The target is very short patch repair endonuclease: MADVFTPEKRSEVMSRIRGSDTRPEIIVRTLLHRHGYRFTVRGPLNRNLPGRPDLVLPKYRTVIFVHGCFWHGHEHCGDFRLPSTRSEWWTAKISGNKARDLRAENALRSLGWHVVTIWACAVKTRAAREWLEKRLPKLIG

The starting antibody Fv, with its heavy chain (HC) and light chain (LC) each numbered sequentially, is: VH: QVQLVQSGAEVKKPGASVKVSCKAFGYTFTDYFIHWVRQAPGQGLEWVGWIDPLNGNTKYAQKFQGRVTMTRDTSISTAYMELSRLRSDDTAVYYCARISIESGILGFEVWGQGTMVTVSS VL: DIQMTQSPSSVSASVGDRVTIACRASQDIENKLNWYQQRPGKAPQLLIYAADNLASGVPSRFSGSGSGTDFTLTINSLQPEDFATYYCQQTFSVPFTFGGGTKLEIK

Backbone model:
Amino acid sequence: MADVFTPEKRSEVMSRIRGSDTRPEIIVRTLLHRHGYRFTVRGPLNRNLPGRPDLVLPKYRTVIFVHGCFWHGHEHCGDFRLPSTRSEWWTAKISGNKARDLRAENALRSLGWHVVTIWACAVKTRAAREWLEKRLPKLIG
Amino acid sequence: QVQLVQSGAEVKKPGASVKVSCKAFGYTFTDYFIHWVRQAPGQGLEWVGWIDPLNGNTKYAQKFQGRVTMTRDTSISTAYMELSRLRSDDTAVYYCARISIESGILGFEVWGQGTMVTVSS
Amino acid sequence: DIQMTQSPSSVSASVGDRVTIACRASQDIENKLNWYQQRPGKAPQLLIYAADNLASGVPSRFSGSGSGTDFTLTINSLQPEDFATYYCQQTFSVPFTFGGGTKLEIK
């Protein structure tokens, strides 16, 4: 099984929330591993599929994106608050990220992949992690 | 060795249907998507659609929606493309090809030899 | 649909020459761009995948570059077997669209 954390994600992020976003991916991988799912995090499919999904499960035709709530604009989430400084710049940046995310998701679905998004807040607390764990079979199949 | 072998050339009249077969050898048929691509004489390449042999799911290019049906028979490792209500501009060589998941390549590494479909009155 | 514009439509060159073929996508396709070679009467053959990766068995004189919308295929030191038609193809989303082709002819 590939390394728990992808080097591309770590090296490409220039966000002030970098540290907190990397932990949610590790938590998701741990949950998947414990439940016997086979997946890749740095394989050819992760690199070559649209949007460079964080996790790919070929047996289930499923990709998983683990999104930071701030950077990807998780609506109605307490962790999504625009900085007061340069608010117009940040609005444009987050809107661009959301548009890019939607395009990648649509492209993946057109290629026959099931797309799952797991927000960082879904693994923030023990209760949230336990809830996610119960839902994994329904989310993946 | 890995190969895709297609059915032979077909001559059809306008309004008829054609069903082209693509038999897979040397690999696990349900592990790879089968794509269909056509090429009119002297022209470029045009994507028709894909089928996932594992579950039978399909996706077709908009211009073929309603006229093309892709199916498969996993017991004989064969994919099919049927095109109905043929017109003269459907005259083309029809190729099947697969995308490799093994290497993560999203390119058509393996192609069938092509099936010429001629539509003439 | 994503349109792929390929240029030039044809080029005449001599054995030993360097040839460059361009391909432009109508929108950002990341690195999801392939190059194919097609000889008359034959199925296309994959040369380059994901913009810059050589397919198995392809000579090192072929190379690809680019990302986003602008891509290039380069053939260094042309050989007699390289005279063929070349196509780019995007694999970002269906329909997988191809460039119009570049016919490489012997001068």

All structures and effects on binding described here are computational predictions, not measurements.

The first variant changes HC G to A at position 104 and I to F at position 105. The G104 backbone hydrogen-bonds to target N48, which I105 only brushes. Given these mutations, the variant is expected to fall far short of the parent sequence, the best design so far. The model cannot place it reliably. The loop may need glycine's flexibility, though the bulkier F105 could also be responsible.

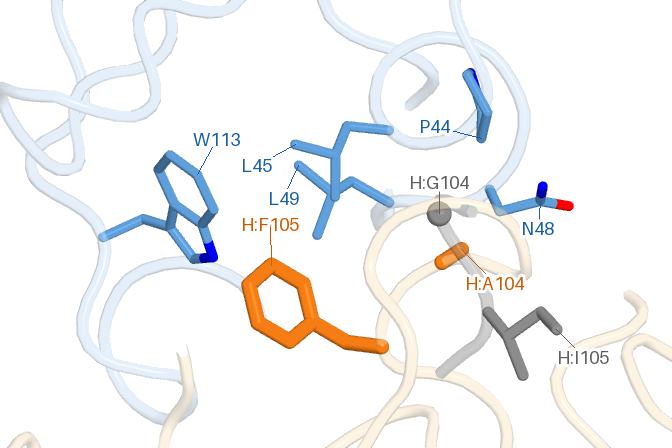
HC G to A at position 104 and I to F at position 105, with old side chains gray, new ones orange, and target residues including L45, N48 and L49 blue. Here and below, any dashes link polar atoms that lie close in one sampled model; the text goes by what most predictions agree on, which may be fewer bonds.

Next come HC T to Y at position 30, LC N to Y at position 31 and LC V to I at position 94. T30 grazes target R61, N31 has no steady partner, and V94 holds target S110 through packing and a backbone hydrogen bond. The modelled complex appears far less stable than the parent's. No dependable pose emerges, perhaps because one of the larger side chains crowds the interface.

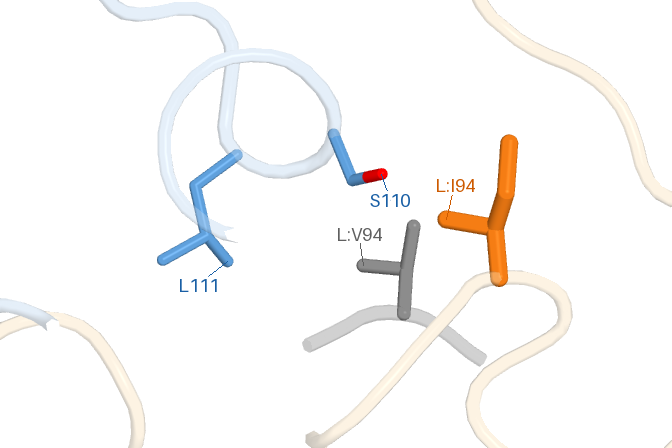
LC V to I at position 94, with target S110 and L111.

Another variant combines HC T to V at position 30, HC I to Q at position 101 and LC F to R at position 96. T30 lies near target R61, while I101 and F96 rest against target L45 and L111, respectively. In this model, the mutations leave the antibody worse at binding. Its placement is uncertain, but polar side chains are plausibly poor partners for those leucines.

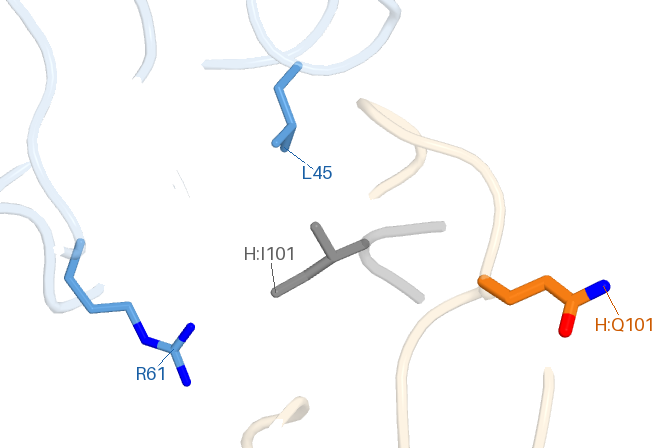
HC I to Q at position 101, overlaid on the parent pose with target L45 and R61.

HC D to Q at position 31 is paired with HC D to Y at position 52. D31 makes no lasting contact, whereas D52 forms a salt bridge with target R61. The prediction is a much poorer binder than the parent sequence. It has no clear pose, and losing the negative charge opposite the arginine is a likely contributor.

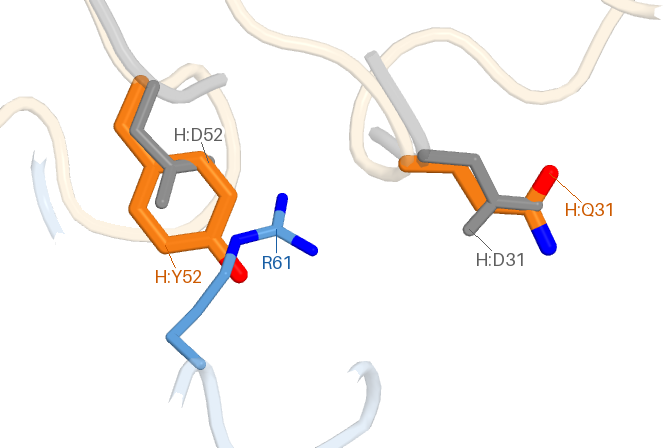
HC D to Y at position 52 and D to Q at position 31, overlaid on the parent pose with target R61.

Now take HC I to R at position 105, LC D to N at position 28 and LC S to K at position 93. I105 skims target N48, D28 skims target R103, and S93 sits against target A107. Think of this set as a predicted downgrade to binding. The contacts are unresolved, though the added positive charge may suit this arginine-rich surface poorly.

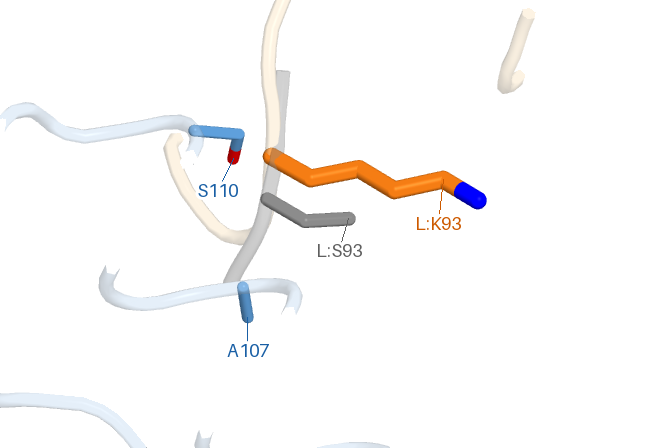
LC S to K at position 93, with target A107 and S110.

The next mutations are HC S to N at position 103, HC L to I at position 106 and LC Q to Y at position 27. S103 lightly touches target P44 and N48, L106 leans on target L49, and Q27 grazes target R103. This variant is computed to be a far stronger binder and becomes the parent sequence. I106 now packs against target N48, while N103 and Y27 remain peripheral. LC K32 gains hydrogen bonds to the target backbone at R47 and L49, and LC E30 meets target P50, although HC D52 loses its salt bridge. A closer fit to this target loop may explain the gain, but no single mutation can be credited.

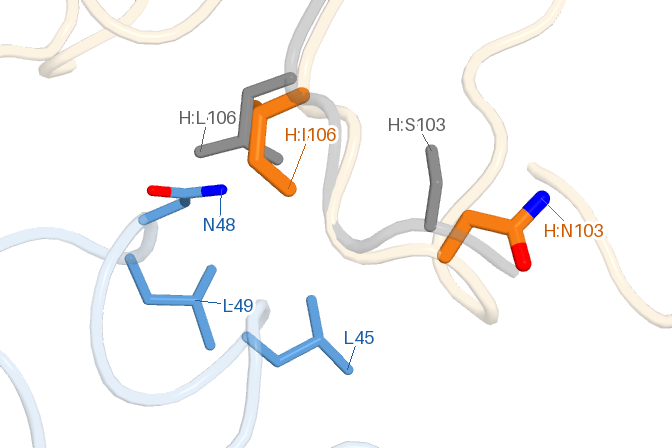
HC L to I at position 106 and S to N at position 103, with target L45, N48 and L49.

On this parent, HC E to Y at position 102 accompanies LC Y to Q at position 27. E102 has no steady partner, and Y27 just reaches target R103. With both mutations, binding is expected to fall well below the parent's. The model settles on no pose, and the sparse original contacts do not explain the loss.

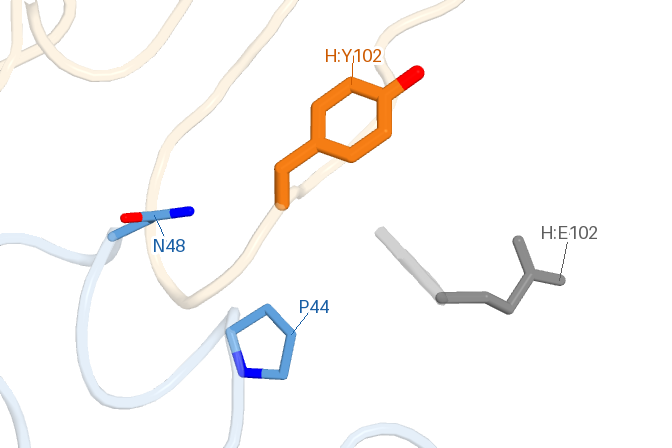
HC E to Y at position 102, overlaid on the parent pose with target P44 and N48.

Three LC mutations follow: E to S at position 30, Y to S at framework position 49 and V to M at position 94. E30 contacts target P50 and hydrogen-bonds to the target G51 backbone, Y49 brushes target N48, and V94 holds target S110. The predicted complex appears less stable than the parent's. The antibody docks differently: S30 skims target Y60, I140 and G141, S49 has no steady contact, and M94 only grazes target S110 and L111. Losing the hydrogen bonds probably loosens the original arrangement.

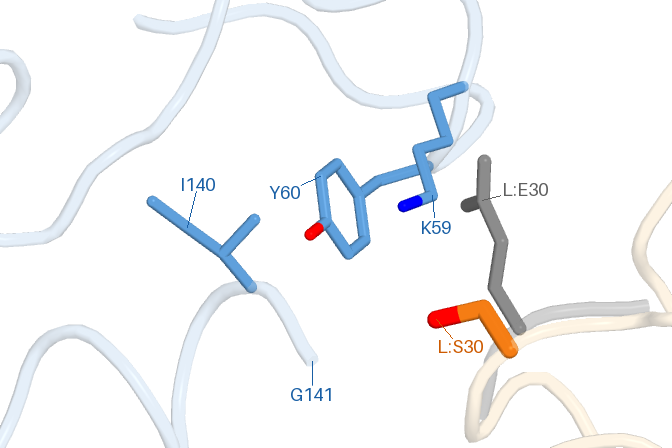
LC E to S at position 30, with the parent overlaid on the variant's pose near target Y60, I140 and G141.

Consider HC D to E at position 31, LC A to H at position 50 and LC S to G at position 93. D31 and A50 make glancing contact with target R61 and N48, respectively, and S93 packs against target A107. In this model, the changes leave binding much worse. No reliable pose results. Glycine may give up useful packing, or histidine may crowd the target loop.

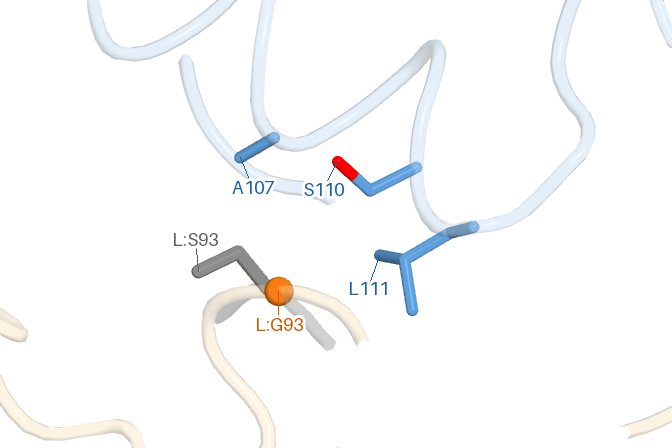
LC S to G at position 93, with target A107, S110 and L111.

Another LC set is Y to Q at position 27, K to L at position 32 and A to S at position 50. Y27 and A50 lightly touch target R103 and N48, respectively. K32 hydrogen-bonds to the target backbone at R47 and L49 and lies along target N48 to P50. The forecast is a far poorer binder than the parent sequence. Its geometry is uncertain, but leucine cannot donate lysine's side-chain hydrogen bonds, which makes that mutation a reasonable suspect.

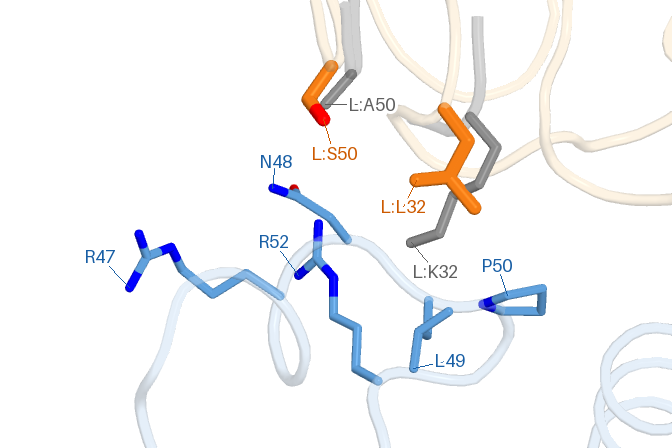
LC K to L at position 32 and A to S at position 50, with target R47 to P50 and R52.

HC G to Y at position 104 comes with HC I to L at position 106. Both original residues engage target N48, G104 by a backbone hydrogen bond and I106 by packing. The pair amounts to a large predicted downgrade, with no trustworthy pose. Both variants that replace G104 fare badly, suggesting little room there, although neither changes it alone.

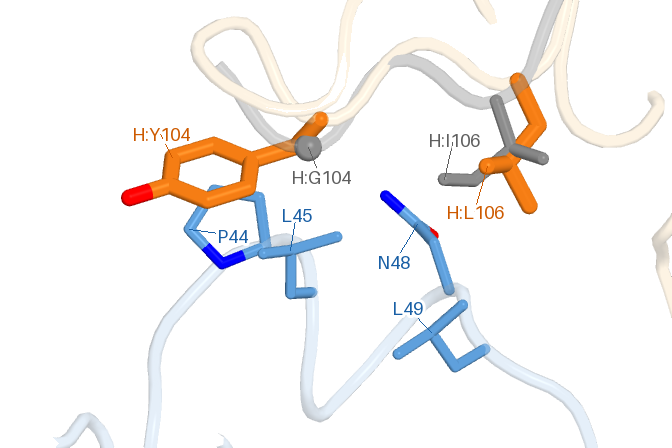
HC G to Y at position 104 and I to L at position 106, with target P44, L45, N48 and L49.

Next are HC D to E at position 31, HC F to N at position 33 and LC F to Y at position 96. D31 brushes target R61, F33 lies against target R61 and G112, and F96 meets target L111. This variant is modelled as a much weaker binder than the parent sequence. It cannot be placed with confidence. Removing one ring and adding a hydroxyl to the other may spoil nonpolar packing.

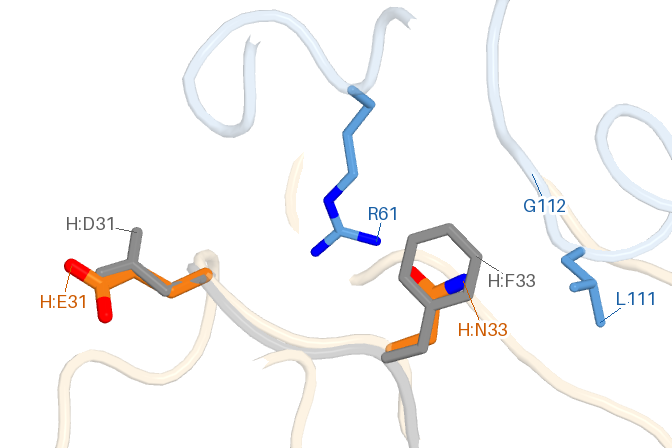
HC F to N at position 33 and D to E at position 31, overlaid on the parent pose with target R61, L111 and G112.

LC N to Y at position 31 joins LC S to T at position 93. N31 skims target R47 and N48, and S93 rests on target A107. Given these mutations, the variant is expected to trail the parent sequence by a wide margin. Its contacts are undetermined, though either larger side chain might be hard to accommodate.

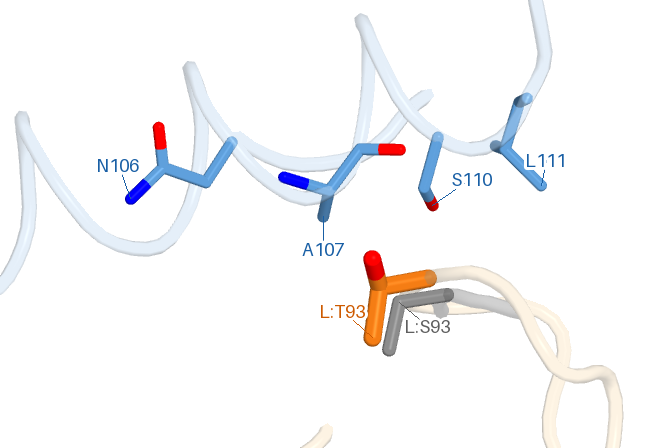
LC S to T at position 93, overlaid on the parent pose with target N106, A107, S110 and L111.

The following variant has HC Y to H at position 32, LC Y to Q at position 27 and LC T to S at position 91. The old residues only graze target R61, R103 and L111, respectively. The computed complex appears more stable, and this becomes the parent sequence. Q27 now hydrogen-bonds to target R103, while H32 and S91 keep their light contacts. Target R61 regains the HC D52 salt bridge and picks up HC L54 packing and a hydrogen bond to the HC T30 backbone. Since Q27 also occurs in two losing variants, the benefit probably depends on the combination.

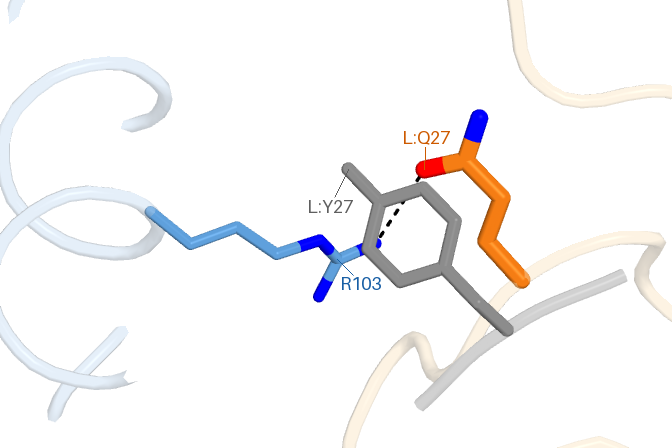
LC Y to Q at position 27, with target R103.

This parent receives LC Y to H at position 49, F to V at position 92 and V to W at position 94. Y49 brushes target N48, F92 spans target P50, R103 and A107, and V94 holds target S110. In this model, the antibody ends up far worse at binding. No pose is convincing. Valine may underfill the space at 92, while tryptophan may overfill that at 94.

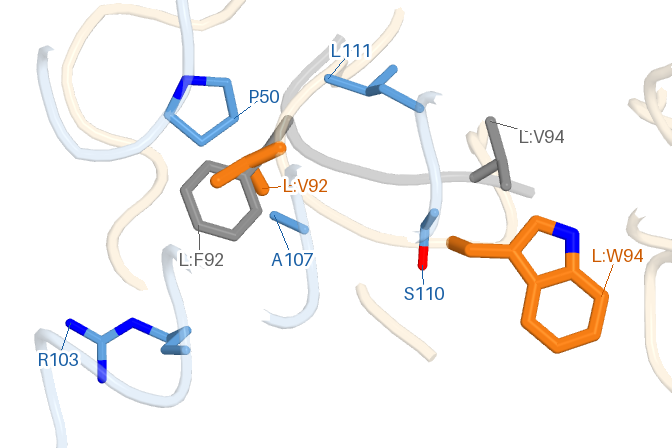
LC F to V at position 92 and V to W at position 94, with target P50, R103, A107, S110 and L111.

Now come HC D to Y at position 31, LC E to F at position 30 and LC V to H at position 94. D31 skims target R61, E30 hydrogen-bonds to the target G51 backbone, and V94 engages target S110. The prediction is much poorer binding than the parent's. The pose shifts: Y31 contacts target A99, L102 and N106, and F30 meets target K59 and Y60. H94 packs against target L111 and hydrogen-bonds to the target S110 backbone. These new contacts apparently cannot make up for the original fit.

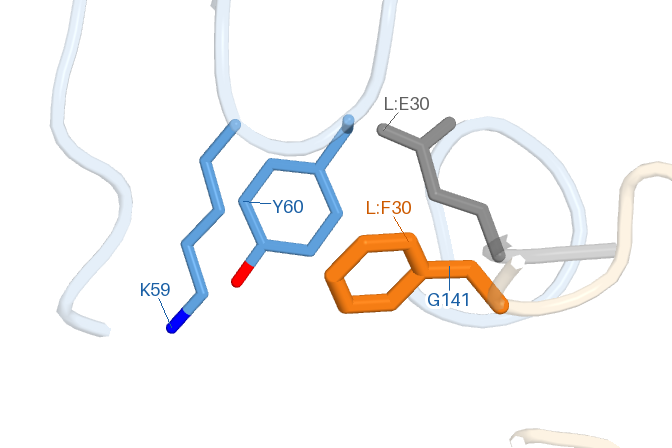
LC E to F at position 30, with the parent overlaid on the variant's pose near target K59, Y60 and G141.

HC E to Y at position 102 is then combined with LC F to W at position 92. E102 lacks a steady partner, and F92 covers target P50, R103 and A107. This variant is predicted to be a stronger binder than the parent sequence, and both mutations are kept. Y102 packs against target P58, and W92 retains phenylalanine's partners while adding target A104. Broader aromatic packing plausibly outweighs a new close approach of like charges, LC K32 and target R52. Y102 appeared earlier in a losing variant, so its value may depend on the surrounding sequence.

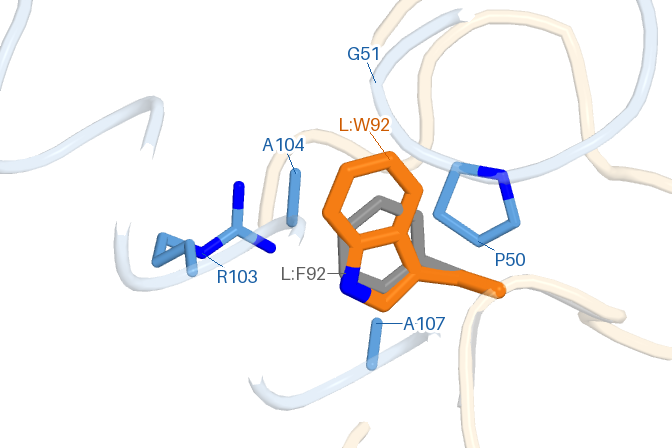
LC F to W at position 92, with target P50, R103, A104 and A107.

That variant is the best overall, with a confidently modelled interface and far better predicted binding than the start: VH: QVQLVQSGAEVKKPGASVKVSCKAFGYTFTDHFIHWVRQAPGQGLEWVGWIDPLNGNTKYAQKFQGRVTMTRDTSISTAYMELSRLRSDDTAVYYCARISIYNGIIGFEVWGQGTMVTVSS VL: DIQMTQSPSSVSASVGDRVTIACRASQDIENKLNWYQQRPGKAPQLLIYAADNLASGVPSRFSGSGSGTDFTLTINSLQPEDFATYYCQQSWSVPFTFGGGTKLEIK

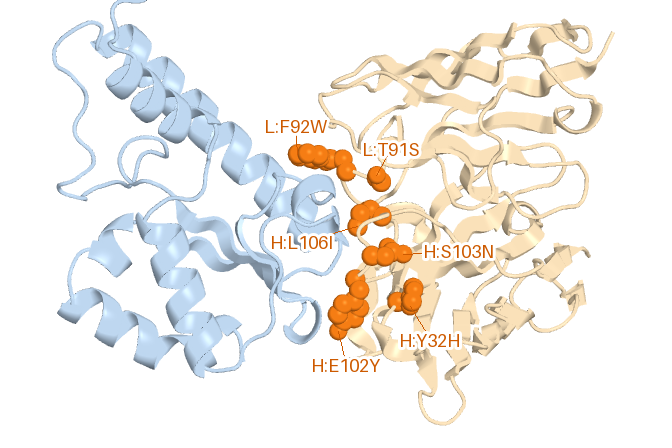
The whole final complex, with the target pale blue, the binder pale orange and side chains that differ from the start as orange spheres.

The predictions favor a binder that engages three parts of this target, though grouped mutations make each individual preference an inference. At target R47 to L49, they favor flexible HC G104, nonpolar HC I106 and the hydrogen-bond donor LC K32. Along target R103 to L111, they favor a large aromatic at LC 92, compact LC S93 and V94, and nonpolar LC F96, with LC Q27 as a polar partner for target R103. Around target P58, R61 and G112, they favor packing from HC F33, W50, L54, I101 and Y102, with acidic HC D52 opposite the arginine. HC H32, HC N103 and LC S91 belong to the favored combinations but show little direct contact.

The predictions argue against adding bulk at HC 104 or LC 94, replacing LC S93, E30 or K32, shrinking LC 92, and making HC F33, HC I101 or LC F96 more polar.